Editing a nanobody against a Mesorhizobium acyl carrier protein

The target was an acyl carrier protein from an unclassified Mesorhizobium, a member of a family that shuttles growing acyl chains between enzymes.

Target sequence: MSSIERPVSPSGDVDAGRAGPKPAEIKDWITSYIARLLDLKPSTIGRTQTFDEIGLDSMMTIVMTEELGLWLGREIDPTSAYDHPTIERFSTHISTVQSC

The binder was a nanobody of 126 residues.

Starting sequence: QVQLVESGGGLVQPGGSLRLSCAASGSDGIVLNRGWYRQAPGKQRELVAHIGVVGFTSYADSVKGRFTISRDNAKNTVYLQMNSLKPEDTAVYYCNERVLKLLGGSPSSYKLEDSWGQGTQVTVSS

This is the structural model for those sequences.
């Protein structure tokens, strides 16, 4: 892994990093990201659907997780998306894990 | 290995504009983002802007509203439009590309690699 310092938040207005974002903010980010990635309307993305059911393959999930980490200012283990495979569960997990 | 070639730097008066370009060739892996960093003498290199896979952008607070990052996927090029330039924007500007490479054997085994251009000088002076 590169040791390059993380850039600031992609949206610019959201306070990223640490334990700042609430689960709802993380859910909204992930929903918007997936909508853009898959060219879907955000309203069609169920937060209790698995990422696989929404249409993400393994590589897309890794890419999403890395960009989420950039937004949050911390590294995220992409295997945690397999353990918490819905927007609801993944965002809750991310919001409860202390940054390293 | 990727090669990143910056252009568009130069000397400009305060309030002026410049447009930086960074053409990439030979990218190896999944490009997660490209962006611009800058380094003034005696200072640490700092992020200016980046653009990710789905087009999400991020900007340093000091440049928001003045700088715009964009890309042309057909030319494999990112641009930084710099407006309302100030003397404190004087720095060497570096193009950056971050790629994800899978390590063999597992999708959960990967590394991130950053690549850098040689830099282009931007000088804002009256």
């Amino acid at each position: 892994m590169s040791s390059i310092e993380r850039p600031v938040s992609p949206s610019g207005d959201v306070d990223a990093g640490r334990a700042g974002p609430k689960p709802a903010e993380i859910k909204d980010w992930i929903t918007s990201y997936i909508a853009r990635l898959l060219d879907l309307k955000p309203s069609t993305i169920g937060r209790t659907q698995t990422f696989d059911e929404i249409g993400l393959d393994s590589m897309m999930t890794i890419v999403m997780t890395e960009e989420l980490g950039l937004w949050l200012g911390r590294e995220i283990d992409p295997t945690s998306a397999y353990d918490h495979p819905t927007i609801e569960r993944f965002s809750t997990h991310i919001s409860t894990v202390q940054s390293c | 290995q990727v090669q990143l070639v910056e252009s568009g730097g130069g000397l400009v008066q305060p309030g002026g504009s410049l447009r930086l370009s960074c053409a990439a060739s030979g990218s190896d892996g999944i490009v997660l983002n490209r962006g611009w960093y800058r380094q003034a003498p005696g200072k640490q290199r700092e992020l200016v802007a980046h653009i990710g896979v789905v087009g999400f952008t991020s900007y340093a607070d000091s440049v928001k509203g003045r700088f715009t990052i964009s890309r042309d996927n057909a030319k494999n090029t990112v641009y930084l439009q710099m407006n309302s330039l100030k003397p404190e924007d004087t720095a060497v500007y570096y193009c950056n590309e971050r790629v994800l490479k899978l390590l063999g054997g597992s999708p959960s085994s990967y590394k991130l690699e950053d690549s850098w251009g040689q830099g282009t000088q931007v000088t804002v002076s009256s």

The site lay mainly on the target's helices, around Trp29 to Leu37 and Ser58 to Trp71, with contributions from loops and the N-terminal stretch. Numbering runs sequentially along each chain, without an antibody scheme. Edited residues belong to the binder, and the residues they touch belong to the target. Every structure was modelled, and every binding verdict is a prediction from the modelled interface, never a measurement.

1. The first variant was Leu112→Pro/Asp114→Glu in CDR3, where Leu112 had rested against the target's Glu66 and Asp114 against Ile4. Per the model, the pair probably left recognition about intact. The binder shifted and neither new residue kept a steady contact, suggesting that the old contacts contributed little. The starting design remained the current lead.

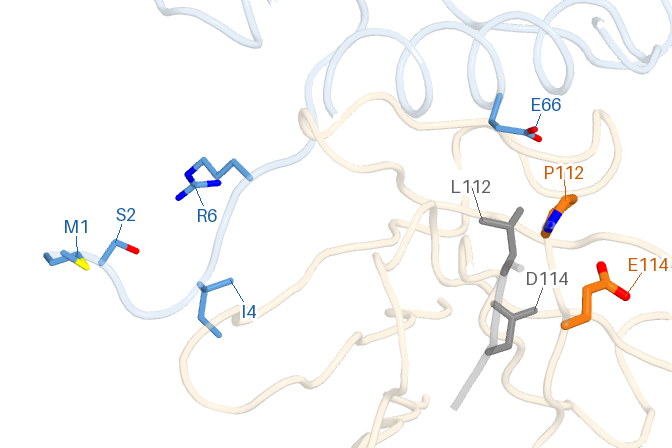
Leu112→Pro/Asp114→Glu near the target's Ile4 and Glu66, with old side chains gray, new ones orange and target residues blue. Only one of the repeated predictions is pictured each time, with dashes for its possible hydrogen bonds; the discussion ignores those that don't recur across predictions.

2. Asp114→Ser, made alone, shortened and neutralized the side chain beside the target's Ile4. Probably, it left the binder holding about as tightly, by prediction, and it was not kept. Serine found no lasting partner. A carboxylate offers little to an isoleucine, which may explain why it was dispensable.

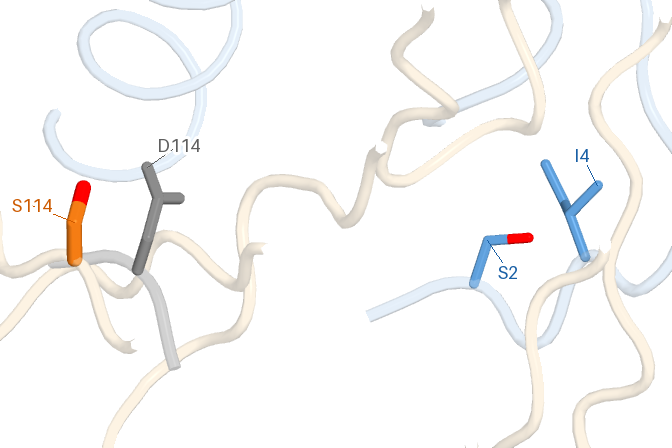
Asp114→Ser with the target's Ser2 and Ile4.

3. Ser58→Asn changed a CDR2 residue that had hydrogen-bonded to the backbone of the target's Val8. From what the model said, it likely enhanced binding, and the variant became the current lead. The binder repositioned, with asparagine just grazing Leu70 and Trp71. Such faint contacts hardly explained the gain, which may have come from the new placement.

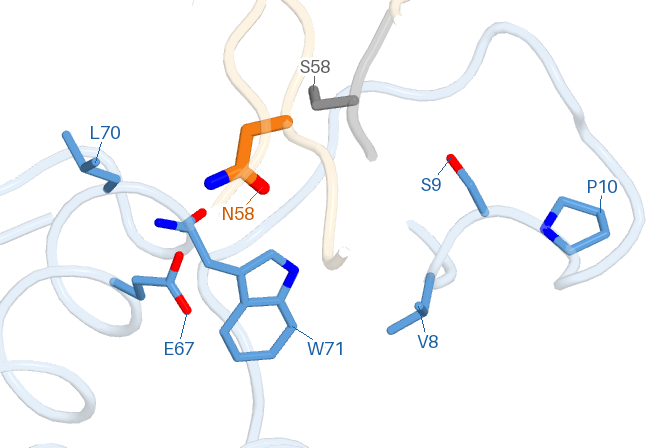
Ser58→Asn with the target's Val8, Leu70 and Trp71.

4. Leu102→Arg put a charge in CDR3 where leucine had leaned on the target's Met59. The predicted verdict was a roughly equivalent binder, and the lead stood. Arginine only brushed Met59, but the binder's Tyr110 picked up that methionine and a hydrogen bond to the target's Ser58, perhaps compensating.

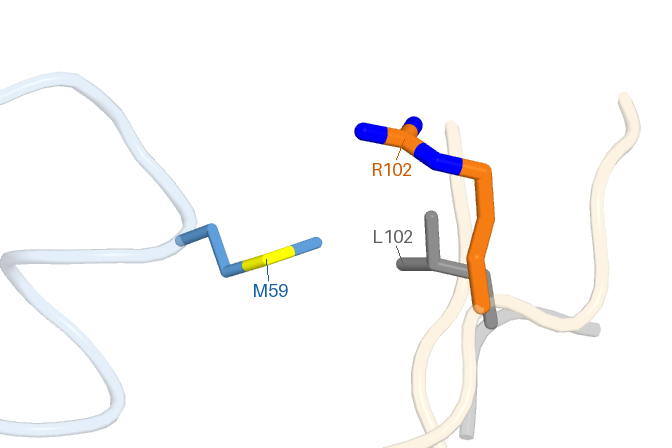
Leu102→Arg with the target's Met59, the old binder overlaid on the new pose.

5. Next came His50→Tyr/Tyr110→Val. In the current lead, His50 of CDR2 touched the target's Leu70, and Tyr110 touched Ile62. Per the model, recognition was probably little changed, and neither edit was kept. Tyr50 retained Leu70 and hydrogen-bonded to the backbone of Trp71, while Val110 met Ile4 in a shifted complex. Gains and losses may have cancelled.

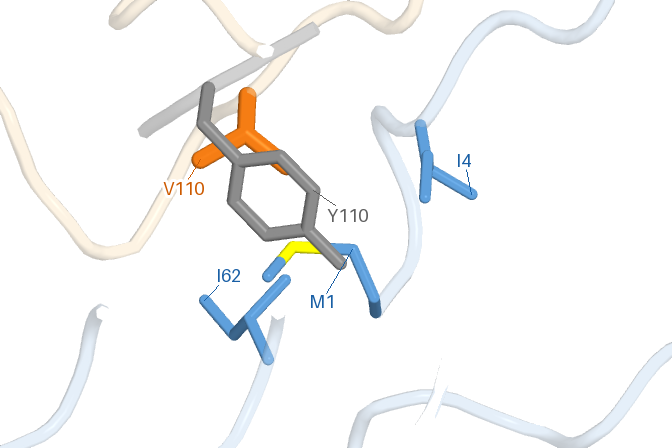
Tyr110→Val with the target's Ile4 and Ile62, the old binder overlaid on the new pose.

6. Val53→Ser/Arg98→Lys paired CDR2 and CDR3 edits. Val53 had lain against the target's Val63 and made a backbone hydrogen bond to Glu67, while Arg98 had no consistent partner. The pair probably left the binder holding far more tightly in the model, and this became the current lead. Ser53 kept the backbone bond and added a side-chain bond to Glu67, and Lys98 settled against Leu70. As the binder moved, its Ile30 reached Val63 and its Leu32 traded Glu66 for Glu67 and Leu70. A small hydroxyl suits a nearby carboxylate, and lysine's aliphatic stem suits leucine, but neither edit could be credited alone.

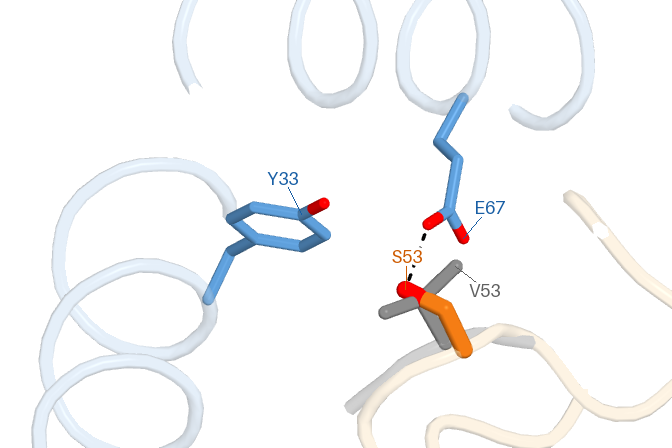
Val53→Ser with the target's Tyr33 and Glu67, the old binder overlaid on the new pose.

7. Ser53→Thr/Leu102→Phe enlarged the serine bonded to the target's Glu67 and the leucine touching Met59. From what the model said, this likely diminished binding, so the lead stood. Thr53 kept the Glu67 bonds and added one to Tyr33, while Phe102 touched both Met59 and Ile62. The richer contacts did not explain the loss, although the extra bulk may have nudged the binder into a poorer fit.

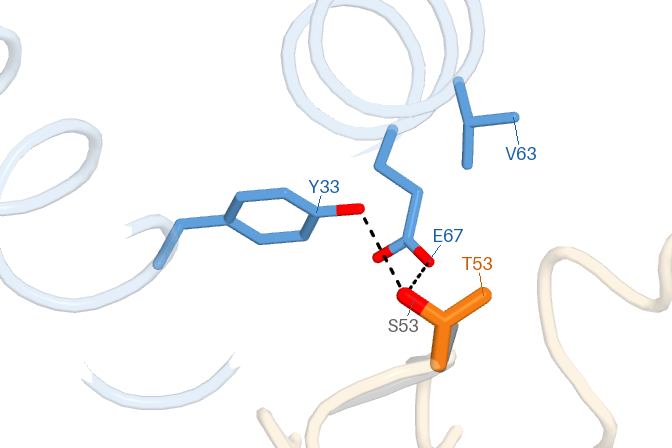
Ser53→Thr with the target's Tyr33, Val63 and Glu67.

8. Ser53→Asp/Leu102→Phe revisited the same partners of the target's Glu67 and Met59. The predicted verdict was a severely impaired binder, and it was set aside. Phe102 still met Met59, but Asp53 lost the bonds to Glu67, and the binder's Ile30 let go of Val63. Because the previous variant shared Phe102, the steeper decline pointed to aspartate, plausibly repelled by the glutamate.

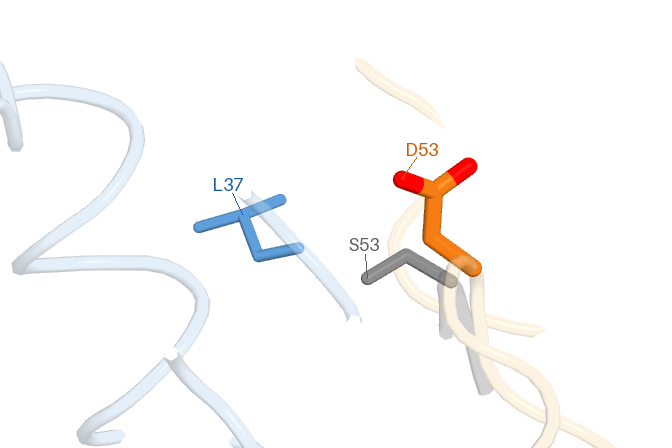
Ser53→Asp with the target's Leu37, the old binder overlaid on the new pose.

9. Lys98→Asp/Leu102→Tyr altered the CDR3 residues resting on the target's Leu70 and Met59. Per the model, the pair probably impaired recognition greatly, and the lead was unchanged. Neither replacement held a contact, and the binder's Tyr110 and Leu112 came away from Glu66. Aspartate lacks lysine's long stem and brings negative charge toward an acidic helix, though the tyrosine may have shared the blame.

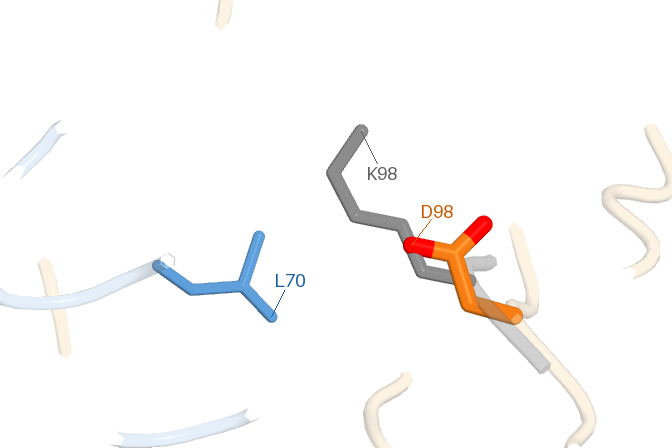
Lys98→Asp with the target's Leu70.

10. Val54→Asp/Leu112→Lys introduced two charges. Val54 of CDR2 had nestled among the target's Tyr33, Arg36 and Leu37, with a backbone bond to Arg36. Leu112 had touched Arg6 and Glu66 and paired its backbone with Glu5. The variant was predicted to bind far less tightly and was dropped. No reliable complex emerged. Burying a carboxylate in valine's largely nonpolar niche was a plausible cause, although the lysine was not tested separately.

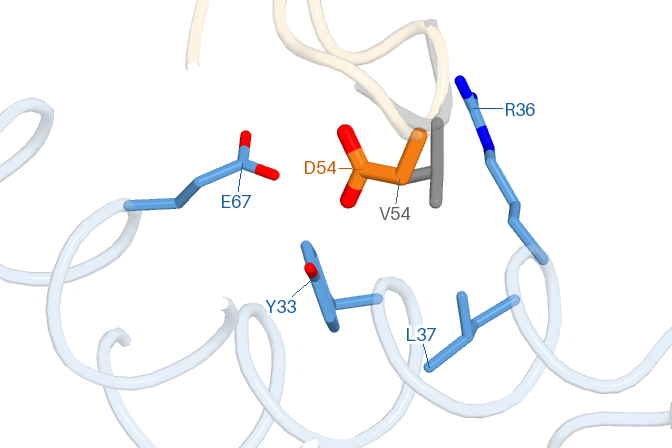
Val54→Asp with the target's Tyr33, Arg36 and Leu37, the variant overlaid on the earlier pose.

11. Ser53→Asn/Phe56→Thr changed the serine bonded to the target's Glu67 and a CDR2 ring lying across Trp29, Ser32, Tyr33 and Arg36. From what the model said, this likely diminished binding sharply, and the lead stood. The binder could not be placed with confidence. Threonine may have been too small and polar to cover the aromatic patch, and asparagine may have fitted poorly beside Glu67.

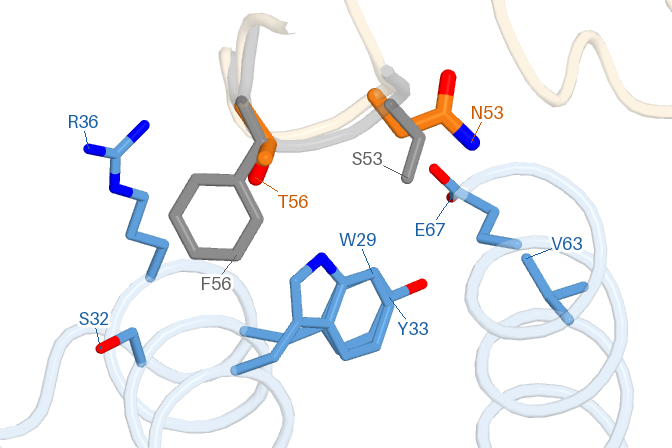
Ser53→Asn/Phe56→Thr with the target's Trp29, Tyr33 and Glu67, the variant overlaid on the earlier pose.

12. Ser53→Trp/Gly55→Arg put large side chains into CDR2, where serine had bonded to the target's Glu67 and glycine had skimmed Arg36. The predicted verdict was a much weaker binder, which was not kept. Its placement was too uncertain to assign contacts. Crowding at position 53, repulsion from Arg36 or loss of glycine's flexibility could each have contributed.

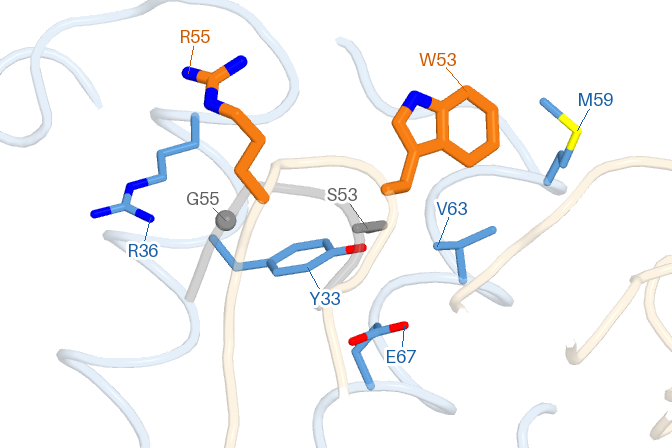
Ser53→Trp/Gly55→Arg with the target's Tyr33, Arg36 and Glu67.

13. Tyr110→Lys/Leu112→Tyr edited two CDR3 residues whose backbones paired with the target's N-terminal stretch. Tyr110 had also touched Ile4 and Ile62 and hydrogen-bonded to Glu66, while Leu112 touched Arg6 and Glu66. Per the model, the pair probably impaired recognition, so the lead stood. Lys110 formed a salt bridge with Glu66 and Tyr112 hydrogen-bonded to it, but their backbone pairing vanished. Exposed polar bonds apparently could not repay that loss and the surrendered nonpolar contacts.

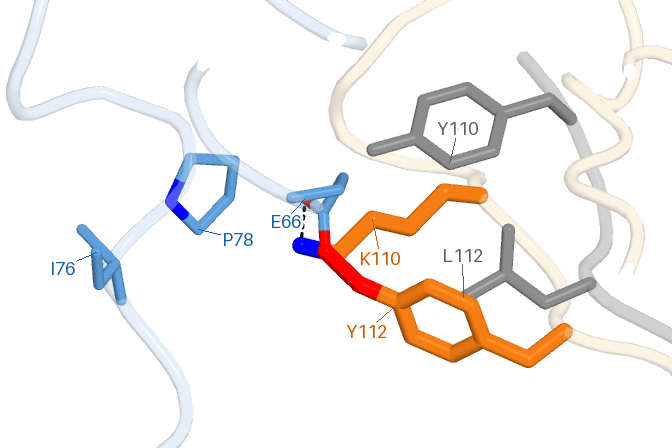
Tyr110→Lys/Leu112→Tyr with the target's Glu66 and Pro78, the old binder overlaid on the new pose.

14. Ser53→His/Asp114→Val replaced the partner of the target's Glu67 and an aspartate at the fringe of Pro7 and Ser9. The binder was expected to hold far less tightly, and the edits were discarded. The model found no trustworthy arrangement. Since position 114 had tolerated earlier changes, histidine's bulk was the likelier cause.

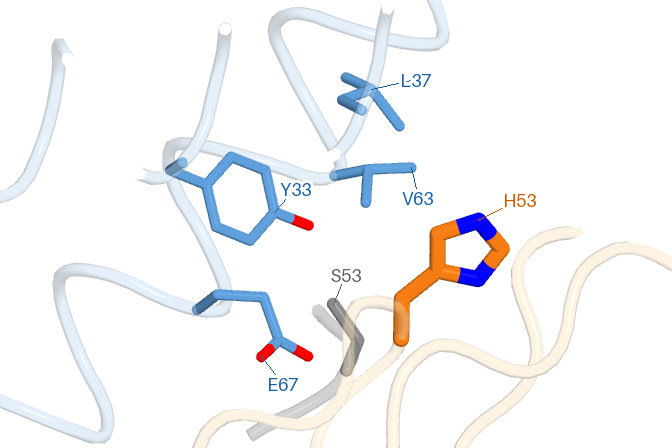
Ser53→His with the target's Tyr33, Val63 and Glu67.

15. Asn33→Ala/Ser108→Tyr changed a CDR1 residue grazing the target's Leu70 and a CDR3 residue bonded to Ser3 backbone to backbone. From what the model said, this likely enhanced binding, and the variant became the current lead. Ala33 remained marginal, whereas Tyr108 kept the backbone bond and spread across Ser2, Ile62, Pro78 and Thr79. A broad ring suits that fairly nonpolar surface and plausibly helped, though the edits were never separated.

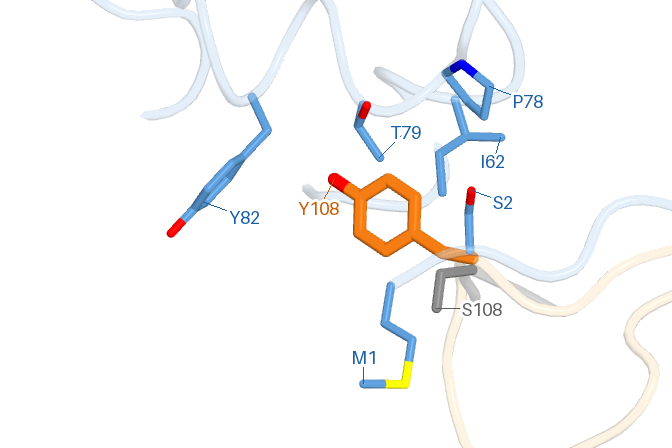
Ser108→Tyr with the target's Ile62, Pro78 and Thr79.

16. Phe56→Leu/Leu112→Val trimmed two hydrophobic side chains. Phe56 had covered the target's Trp29, Ser32, Tyr33 and Arg36, while Leu112 had touched Arg6 and Glu66 and bonded to the backbone of Glu5. The predicted verdict was an improved binder, and it became the current lead. Leu56 kept all the ring's partners, and Val112 kept only Glu66. The binder shifted, its Leu32 regained Glu66, and CDR3 shed contacts with the target's N-terminal stretch. Smaller side chains may have seated better on the helices, but the contacts alone did not explain the gain.

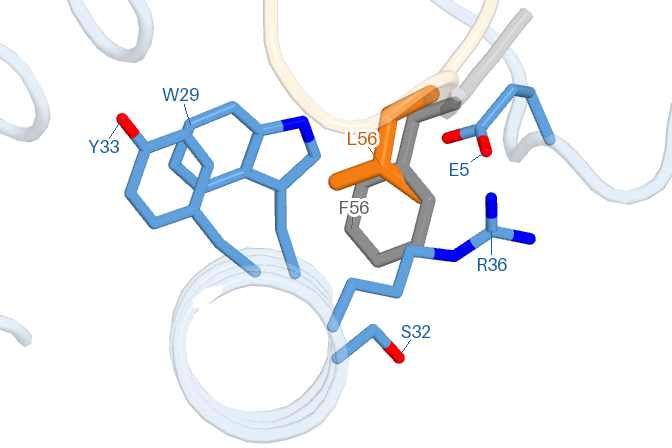
Phe56→Leu with the target's Trp29, Ser32, Tyr33 and Arg36.

That variant was the best overall, carrying Asn33→Ala/Val53→Ser/Phe56→Leu/Ser58→Asn/Arg98→Lys/Ser108→Tyr/Leu112→Val. It was predicted to bind far better than the starting design, with a confidently modelled interface.

Final sequence: QVQLVESGGGLVQPGGSLRLSCAASGSDGIVLARGWYRQAPGKQRELVAHIGSVGLTNYADSVKGRFTISRDNAKNTVYLQMNSLKPEDTAVYYCNEKVLKLLGGSPYSYKVEDSWGQGTQVTVSS

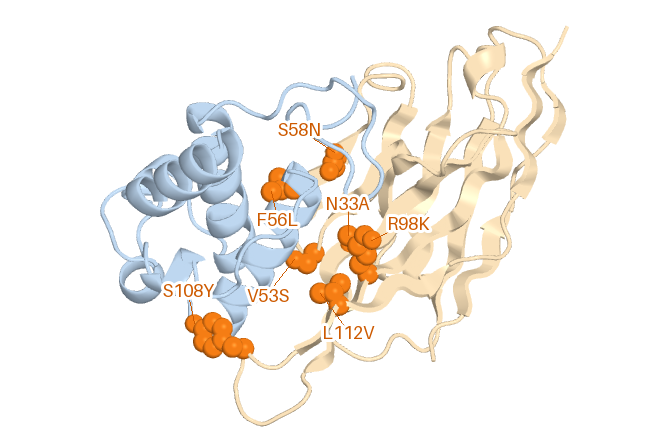
The whole final complex, with the target pale blue, the binder pale orange and side chains that differ from the start as orange spheres.

The predictions favored a compact CDR2 with serine at 53, bonded to the target's Glu67, and nonpolar side chains at 54 and 56 covering the helix from Trp29 to Leu37. Asparagine at 58, finally lying against Trp71 and bonded to the backbone of Ser9, was the only isolated improvement. In CDR3, the favored design placed lysine at 98 against Leu70, tyrosines at 108 and 110 over Ile62 and Pro78, and a modest hydrophobic residue at 112 beside Glu66. The binder's Ile30 and Leu102 covered Met59, though 102 tolerated arginine, and 114 mattered little.

With the caution that these edits came in pairs, the predictions argued against anything larger than serine at 53, aspartate at 53, 54 or 98, a small polar residue at 56, and a bulky charged one at 55. They also gave no support to trading nonpolar coverage for a salt bridge to the target's Glu66.